Scientist: The target is an ArsC family transcriptional regulator, with this sequence: MLTIYVIHNCDTCRKAIKALDASGHPYQVHDLRKDGVSAALLEHILERVPVMTLLNKRSTTWRNLSDADKSGVDTDDLDSNKVRSLLMANPTLIKRPLLDTGDEIRVGYRDGDYDNL

The starting binder is this nanobody: ELQLVESGGGLVQAGGSLTVSCAASGRSLSNYGMGWSRQAPGKERELVAGIEIFGDTEYADTVKGRFTISRDNAKNTLYLQMNSLKPEDTAMYYCAAFYGSFRKMGPMYWGQGTQVTVSG

Folding the sequences together gives this model.
Amino acid sequence: MLTIYVIHNCDTCRKAIKALDASGHPYQVHDLRKDGVSAALLEHILERVPVMTLLNKRSTTWRNLSDADKSGVDTDDLDSNKVRSLLMANPTLIKRPLLDTGDEIRVGYRDGDYDNL
Amino acid sequence: ELQLVESGGGLVQAGGSLTVSCAASGRSLSNYGMGWSRQAPGKERELVAGIEIFGDTEYADTVKGRFTISRDNAKNTLYLQMNSLKPEDTAMYYCAAFYGSFRKMGPMYWGQGTQVTVSG
């Protein structure tokens, strides 16, 4: 069973879901904002995806953070507790879509990325 | 677990209109492709209307132009508006949710159904 993590109203997520529909594989959707990001879910994701890969620095949420808020989050010297608190409170800081295949988590979507499912 | 409960069925005269509803609980409808299927006595269940996660719709030829599927994600409710009803539309109507496209997948969740009876 595939799980795709999205935020609704995300154009890239829409394209990814259309690609999953075309693939004929069954999948579940988890909306990171509406369904939330539990501590358990975030732990599952961070075990498989580095913070620096996961972090959406192109978001308005990221651009509006102060330098103090960003400290320990976007550097090599990570503050684990701060990272977790920030991402749980601000799901738009998480890159999407994320596709959990059971074996790996794929980050983002470009045309053709799901052809090898 | 997603649970689906239909309501709004009843008796209506041919040419009339009726709206059936499907209230969902446990999970958000916005995460699923959704559909309405119907089963008339002695017939197999058939999908009559579907709506994909991002809103694309499709209808069976027998209801196209007369039925409209919609959903209200804030109320977590799926609707089927049925106009210009015919006796052939008499059936038990079931709400369904899909793990994927309703065009390619069978439903994973069903409601209990609501009876629609169209009399001449």

Colleague: Every structure and outcome here comes from computing and comparing predicted interfaces, with nothing measured.

Scientist: What happens with serine in place of Gly100, in the binder's CDR3, counting residues sequentially along each chain?

Colleague: Computed binding goes down sharply. Gly100 only grazes the target's Asp21 and Tyr27, and the mutant cannot be placed reliably. The loop may need glycine's small size or backbone freedom.

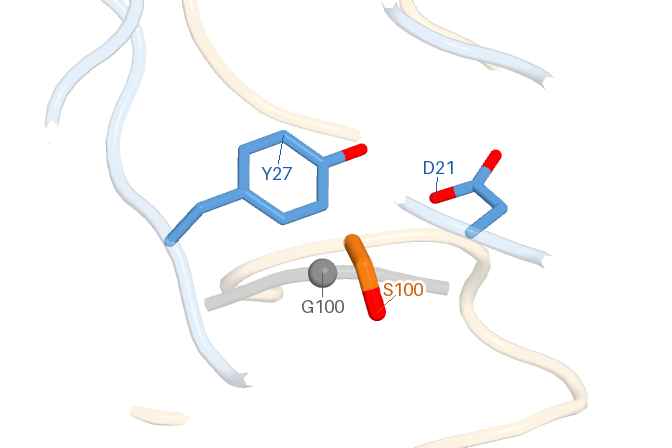
Serine in place of Gly100 near target Asp21 and Tyr27, with the old residue gray, the new one orange and the target's residues blue. These views use one predicted model apiece and draw its polar contacts as dashes; some don't hold up in repeat predictions, and the text doesn't count them.

Scientist: And histidine in place of Asn31, in CDR1?

Colleague: Predicted binding is far weaker. Asn31 rests against the target's Val29 and hydrogen-bonds to its Asp35. The mutant's position is uncertain, but a bulkier ring may be unable to do both.

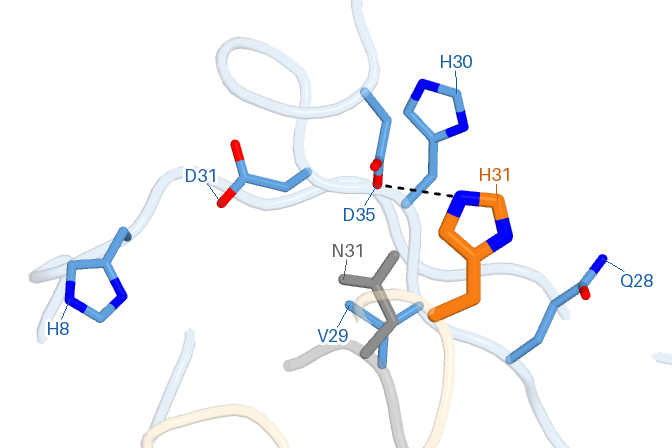
Histidine in place of Asn31, near target Val29, Asp31 and Asp35.

Scientist: What about glutamine in place of Phe54, in CDR2?

Colleague: That is predicted to diminish binding greatly. Phe54 lies against the target's Cys13, Arg14 and Ile17, whereas the mutant finds no dependable fit. This patch probably prefers a nonpolar partner to an amide.

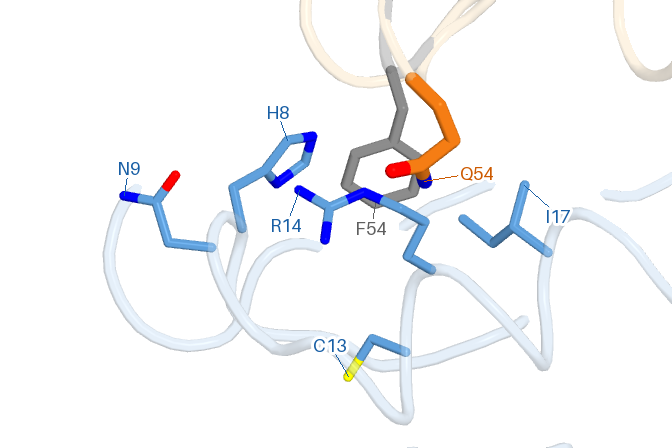
Glutamine in place of Phe54, overlaid on the baseline pose beside target Cys13, Arg14 and Ile17.

Scientist: Back in CDR3, what does aspartate in place of Gly100 do?

Colleague: Computed binding goes down steeply, leaving no trustworthy pose. A negative charge near the target's Asp21 could be unwelcome, but neutral serine also hurts, so losing glycine is the likelier common cause.

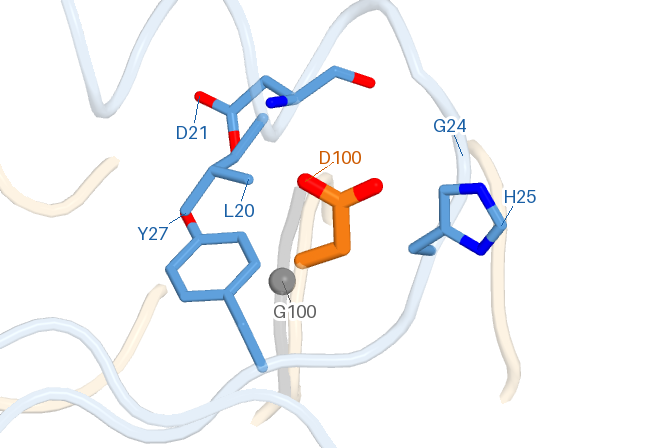
Aspartate in place of Gly100, overlaid on the baseline pose near target Leu20, Asp21 and Tyr27.

Scientist: And glutamine in place of Lys104, in the same loop?

Colleague: Predicted binding is weaker. Lys104 hydrogen-bonds to the backbone of Ala22, in a target helix. The mutant's contacts are unclear, though a shorter, neutral side chain may serve that backbone less well.

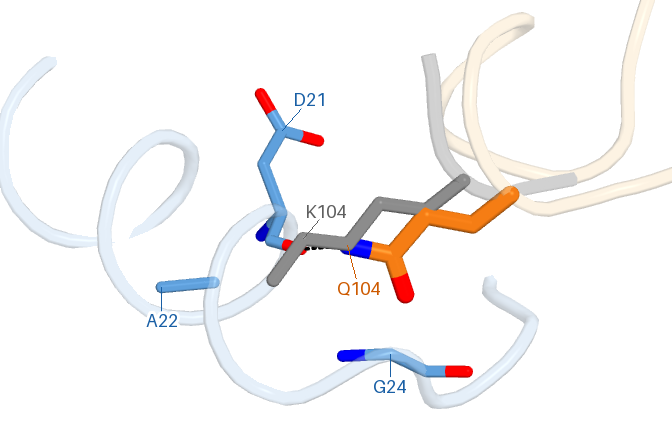
Glutamine in place of Lys104, near target Asp21, Ala22 and Gly24.

Scientist: Suppose CDR3 has threonine in place of Ser101 and arginine in place of Lys104?

Colleague: Together they strongly diminish predicted binding. Ser101 sits against the target's Asp21 and hydrogen-bonds to it through its own backbone, while Lys104 reaches the target's Ala22. The mutant has no settled placement. Keeping the positive charge is not enough here, but either substitution could be responsible.

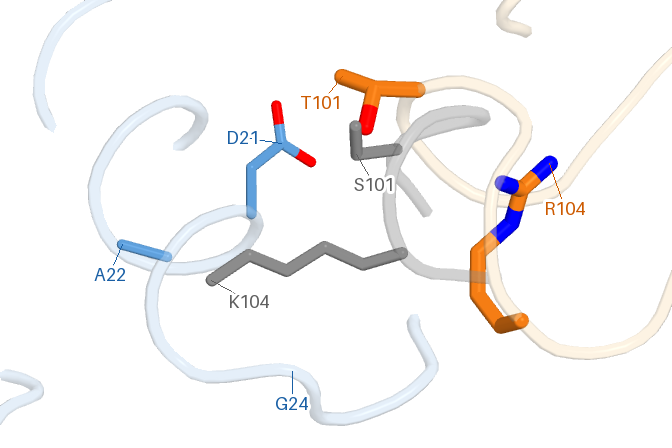
Threonine in place of Ser101 and arginine in place of Lys104, near target Asp21, Ala22 and Gly24.

Scientist: How does leucine in place of Asn31 fare?

Colleague: Computed binding goes down, and the pose becomes uncertain. Leucine could plausibly touch the target's Val29, but its side chain cannot hydrogen-bond to Asp35. With the histidine result, this suggests that asparagine's shape and polarity both matter.

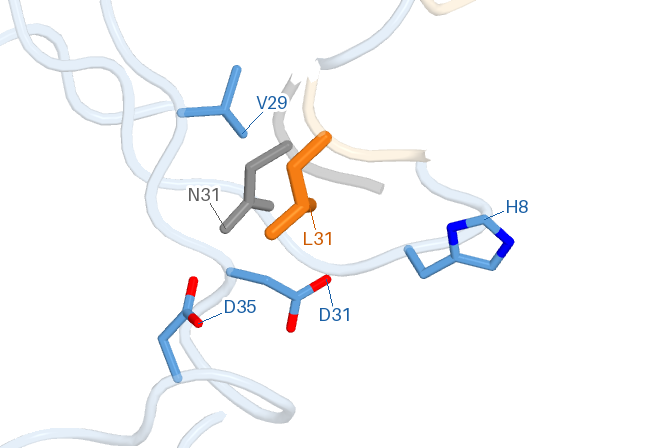
Leucine in place of Asn31, near target Val29 and Asp35.

Scientist: What about leucine in place of Ile53 in CDR2, with arginine in place of Met105 in CDR3?

Colleague: Predicted binding is much weaker. Ile53 nestles against the target's Ile17 and Tyr27, and Met105 against its Pro26. No reliable arrangement emerges for the mutant. Reshaping one hydrophobic contact or bringing charge to the other might each be costly.

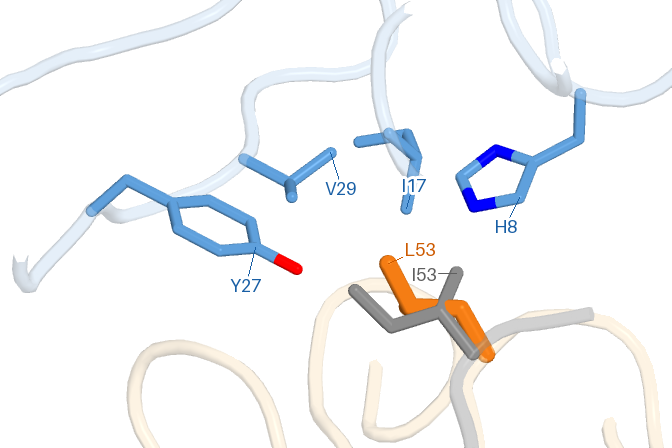
Leucine in place of Ile53, near target Ile17, Tyr27 and Val29.

Scientist: And tyrosine in place of Ser30 in CDR1, with leucine in place of Tyr99 in CDR3?

Colleague: Computed binding goes up, and this mutant becomes the baseline. Tyr30 keeps serine's backbone hydrogen bond to the target's His8, adds packing against its His8 and Lys34, and hydrogen-bonds to its Asp35. Leu99 gives up tyrosine's contacts with the target's Met1 and Gln28 but forms a backbone-to-backbone hydrogen bond with its Tyr27. Either substitution, or both, could supply the gain.

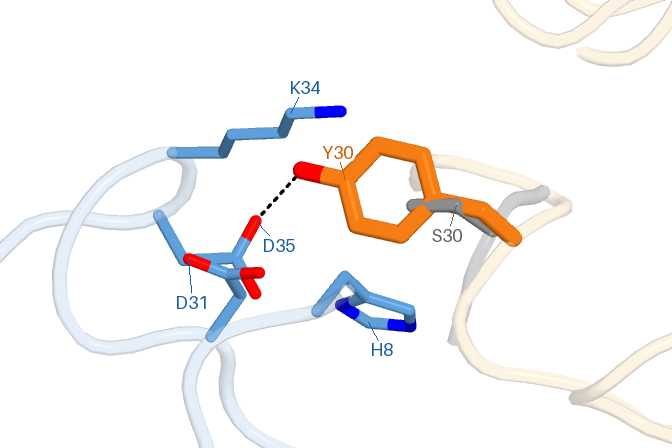
Tyrosine in place of Ser30, near target His8, Lys34 and Asp35.

Scientist: From there, what about glutamine in place of Ile53 and threonine in place of Leu99?

Colleague: The pair is predicted to diminish binding severely. Both baseline residues engage the target's Tyr27, Ile53 by packing and Leu99 through its backbone. The mutant cannot be positioned with confidence; perhaps more polar side chains suit this aromatic neighborhood poorly.

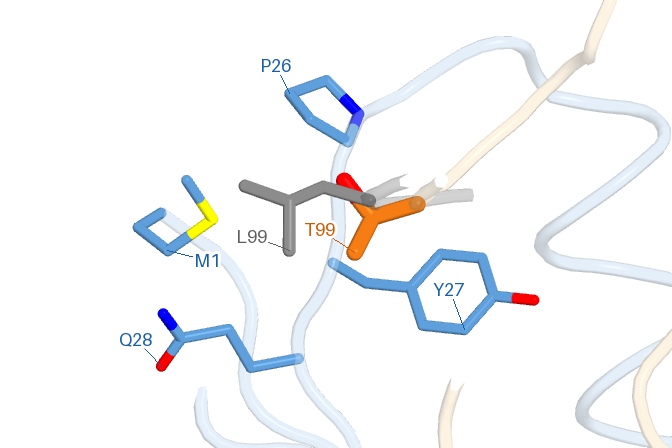
Threonine in place of Leu99, overlaid on the baseline pose near target Pro26, Tyr27 and Gln28.

Scientist: And threonine in place of Tyr30, with alanine in place of Ile53?

Colleague: Predicted binding is far weaker, with no clear pose. Smaller side chains would presumably sacrifice Tyr30's reach to the target's Lys34 and Asp35, and Ile53's contact with its Tyr27. The two effects cannot be separated.

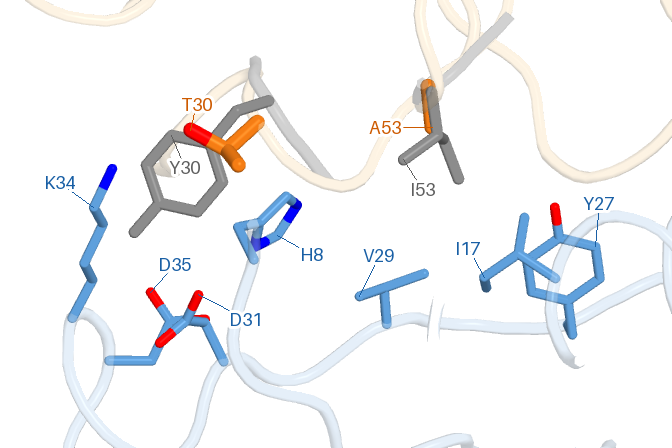
Threonine in place of Tyr30 and alanine in place of Ile53, overlaid on the baseline pose near target His8, Tyr27 and Asp35.

Scientist: In CDR2, what comes of arginine in place of Glu52 and glutamate in place of Asp56?

Colleague: Computed binding goes down a long way. Glu52 sits near the target's like-charged Asp21, and Asp56 just brushes its Lys18. Arginine might be expected to relieve repulsion, yet the mutant has no convincing placement. The contacts don't explain this.

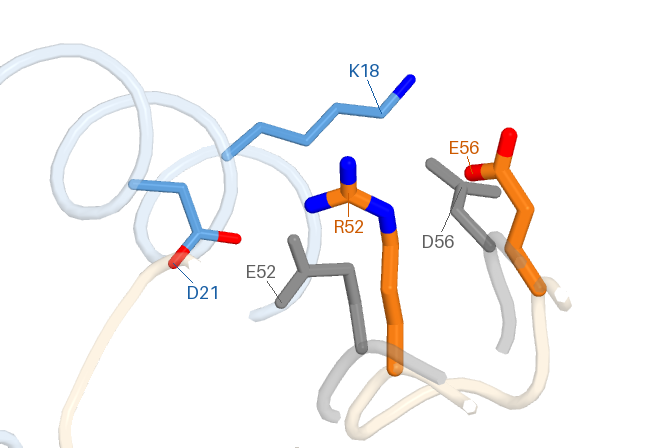
Arginine in place of Glu52 and glutamate in place of Asp56, near target Lys18 and Asp21.

Scientist: What about valine in place of Phe54?

Colleague: It is predicted to boost binding greatly, so valine joins the baseline. Phenylalanine touches the target's His8, Cys13, Arg14 and Ile17. Valine keeps Arg14 and Ile17, adds Lys18 on that helix, and hydrogen-bonds to Arg14 through its own backbone. The binder's Ile53 also regains the target's Ile17, although Tyr30 loses its backbone bond to the target's His8. A smaller side chain that stays nonpolar may let CDR2 settle closer to the helix.

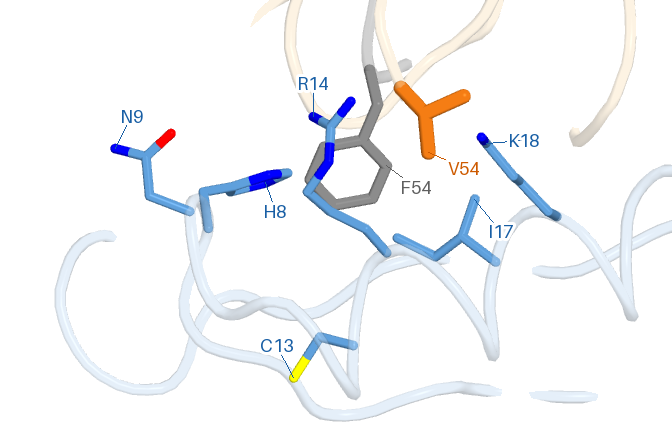
Valine in place of Phe54, near target Cys13, Arg14, Ile17 and Lys18.

Scientist: And tryptophan in place of Ile53, with asparagine in place of Lys104?

Colleague: Predicted binding is much weaker. On the target, Trp53 keeps Ile17 but trades Tyr27 for Val6 and Val29. Asn104 retains lysine's current contact with the target's Gly24 and hydrogen-bonds to its Asp21 backbone. The binder's Tyr30 gains the target's Asp31, while the binder's Asn31 swaps packing against Val29 for a bond to that residue's backbone. These rearrangements don't clearly explain the drop, and they show that new contacts need not mean a better design.

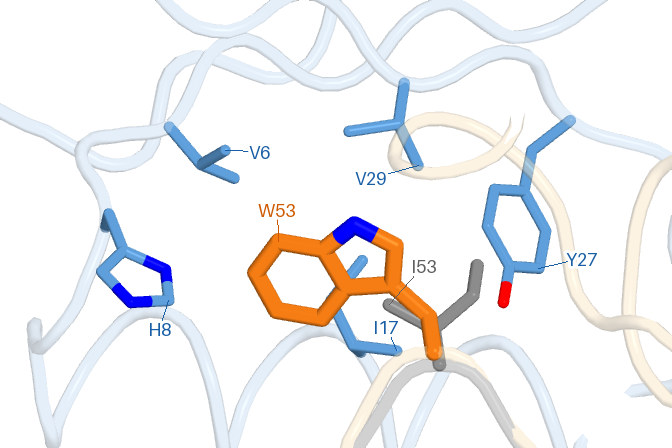
Tryptophan in place of Ile53, near target Val6, Ile17, Tyr27 and Val29.

Scientist: How about leucine in place of Val54?

Colleague: Computed binding is essentially unchanged, and valine stays. Leucine makes the same backbone hydrogen bond to the target's Arg14 and the same contacts with its Arg14, Ile17 and Lys18, so either aliphatic side chain seems to fit.

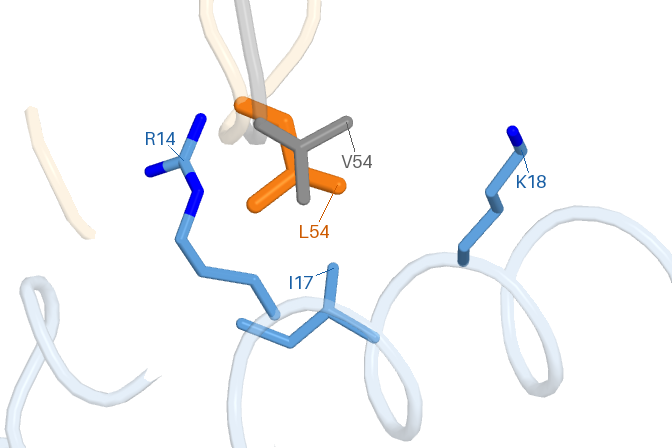
Leucine in place of Val54, near target Arg14, Ile17 and Lys18.

Scientist: What does arginine in place of Glu52 do alone?

Colleague: Computed binding goes down sharply, with no dependable pose. This substitution is therefore damaging by itself, despite removing a like charge near the target's Asp21. Glu52 might support the loop's shape, but the contacts offer no explanation.

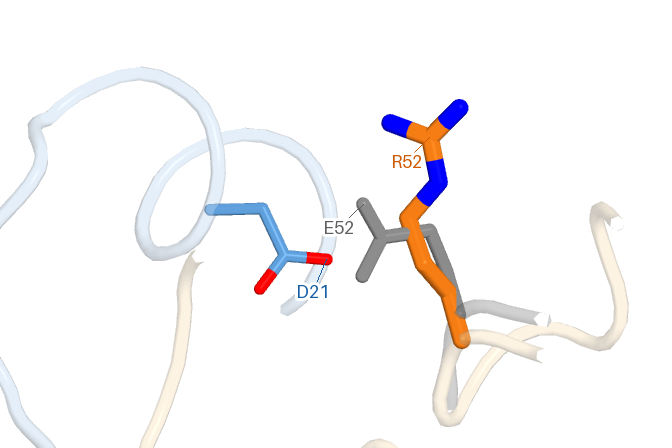
Arginine in place of Glu52, near target Asp21.

Scientist: And arginine in place of Gly106, in CDR3?

Colleague: Predicted binding is stronger, and the substitution is carried forward. Neither residue touches the target consistently, so the effect is probably indirect. Nearby, Ser101 recovers its backbone hydrogen bond to the target's Asp21, and Lys104 shifts its packing from the target's Gly24 to Ala22, suggesting a better seated loop.

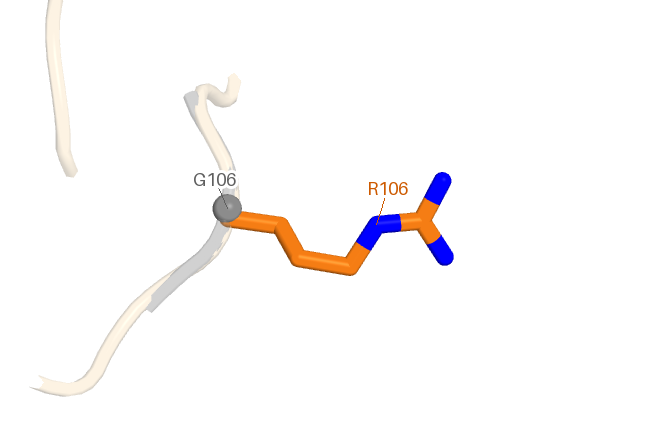
Arginine in place of Gly106, with no target residue close enough to be drawn.

Scientist: What about phenylalanine in place of Asn31, with valine in place of Lys104?

Colleague: They are predicted to diminish binding heavily. Phe31 touches the target's Val29, Asp31, Lys34 and Asp35 but lacks asparagine's hydrogen bonds to Asp35 and the Val29 backbone. Val104 meets the target's Gly24, giving up lysine's bond and packing with Ala22. Ser101 loses its bond too, while the binder's Arg27 gains a salt bridge to the target's Asp35. The lost hydrogen bonds seem to outweigh the additions.

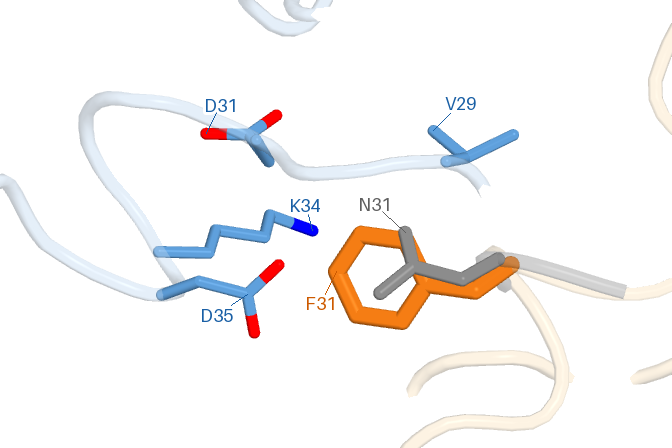
Phenylalanine in place of Asn31, near target Val29, Asp31, Lys34 and Asp35.

Scientist: Which design comes out best overall?

Colleague: The one with tyrosine in place of Ser30, valine in place of Phe54, leucine in place of Tyr99 and arginine in place of Gly106. Its interface is modelled confidently, and its predicted binding is far stronger than at the start. Its sequence is: ELQLVESGGGLVQAGGSLTVSCAASGRSLYNYGMGWSRQAPGKERELVAGIEIVGDTEYADTVKGRFTISRDNAKNTLYLQMNSLKPEDTAMYYCAAFLGSFRKMRPMYWGQGTQVTVSG

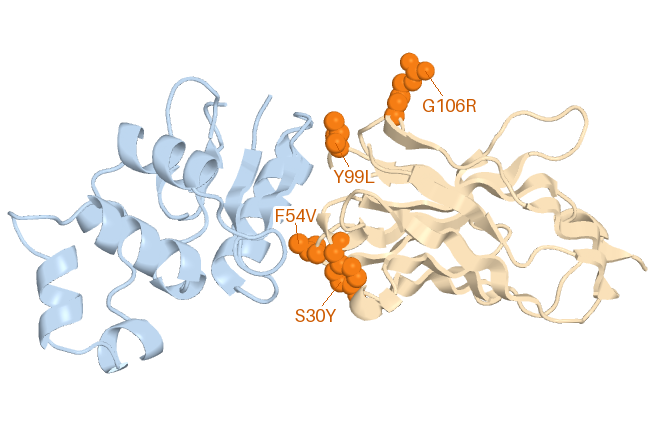
The whole final complex, with the target pale blue, the binder pale orange and the side chains that differ from the start as orange spheres.

Scientist: So what does this target want from a binder?

Colleague: The predictions favor aliphatic side chains in CDR2: isoleucine at 53 against the target's Ile17 and Tyr27, and valine or leucine at 54 against its Arg14, Ile17 and Lys18. Around these, they favor hydrogen bonds, from Asn31 to the target's Val29 backbone and Asp35, from Lys104 to its Ala22 backbone, and from the backbones of Leu99 and Ser101 to its Tyr27 and Asp21. Tyr30 and Met105 cover the target's His8 and Pro26, though neither position is changed alone, and Arg106 appears to help indirectly.

They disfavor serine or aspartate at Gly100, glutamine at 54, arginine at 52, and the replacements tried for Asn31 and Lys104. Every mutant altering Ile53 also fares badly, always alongside another substitution, so keeping it is the cautious choice.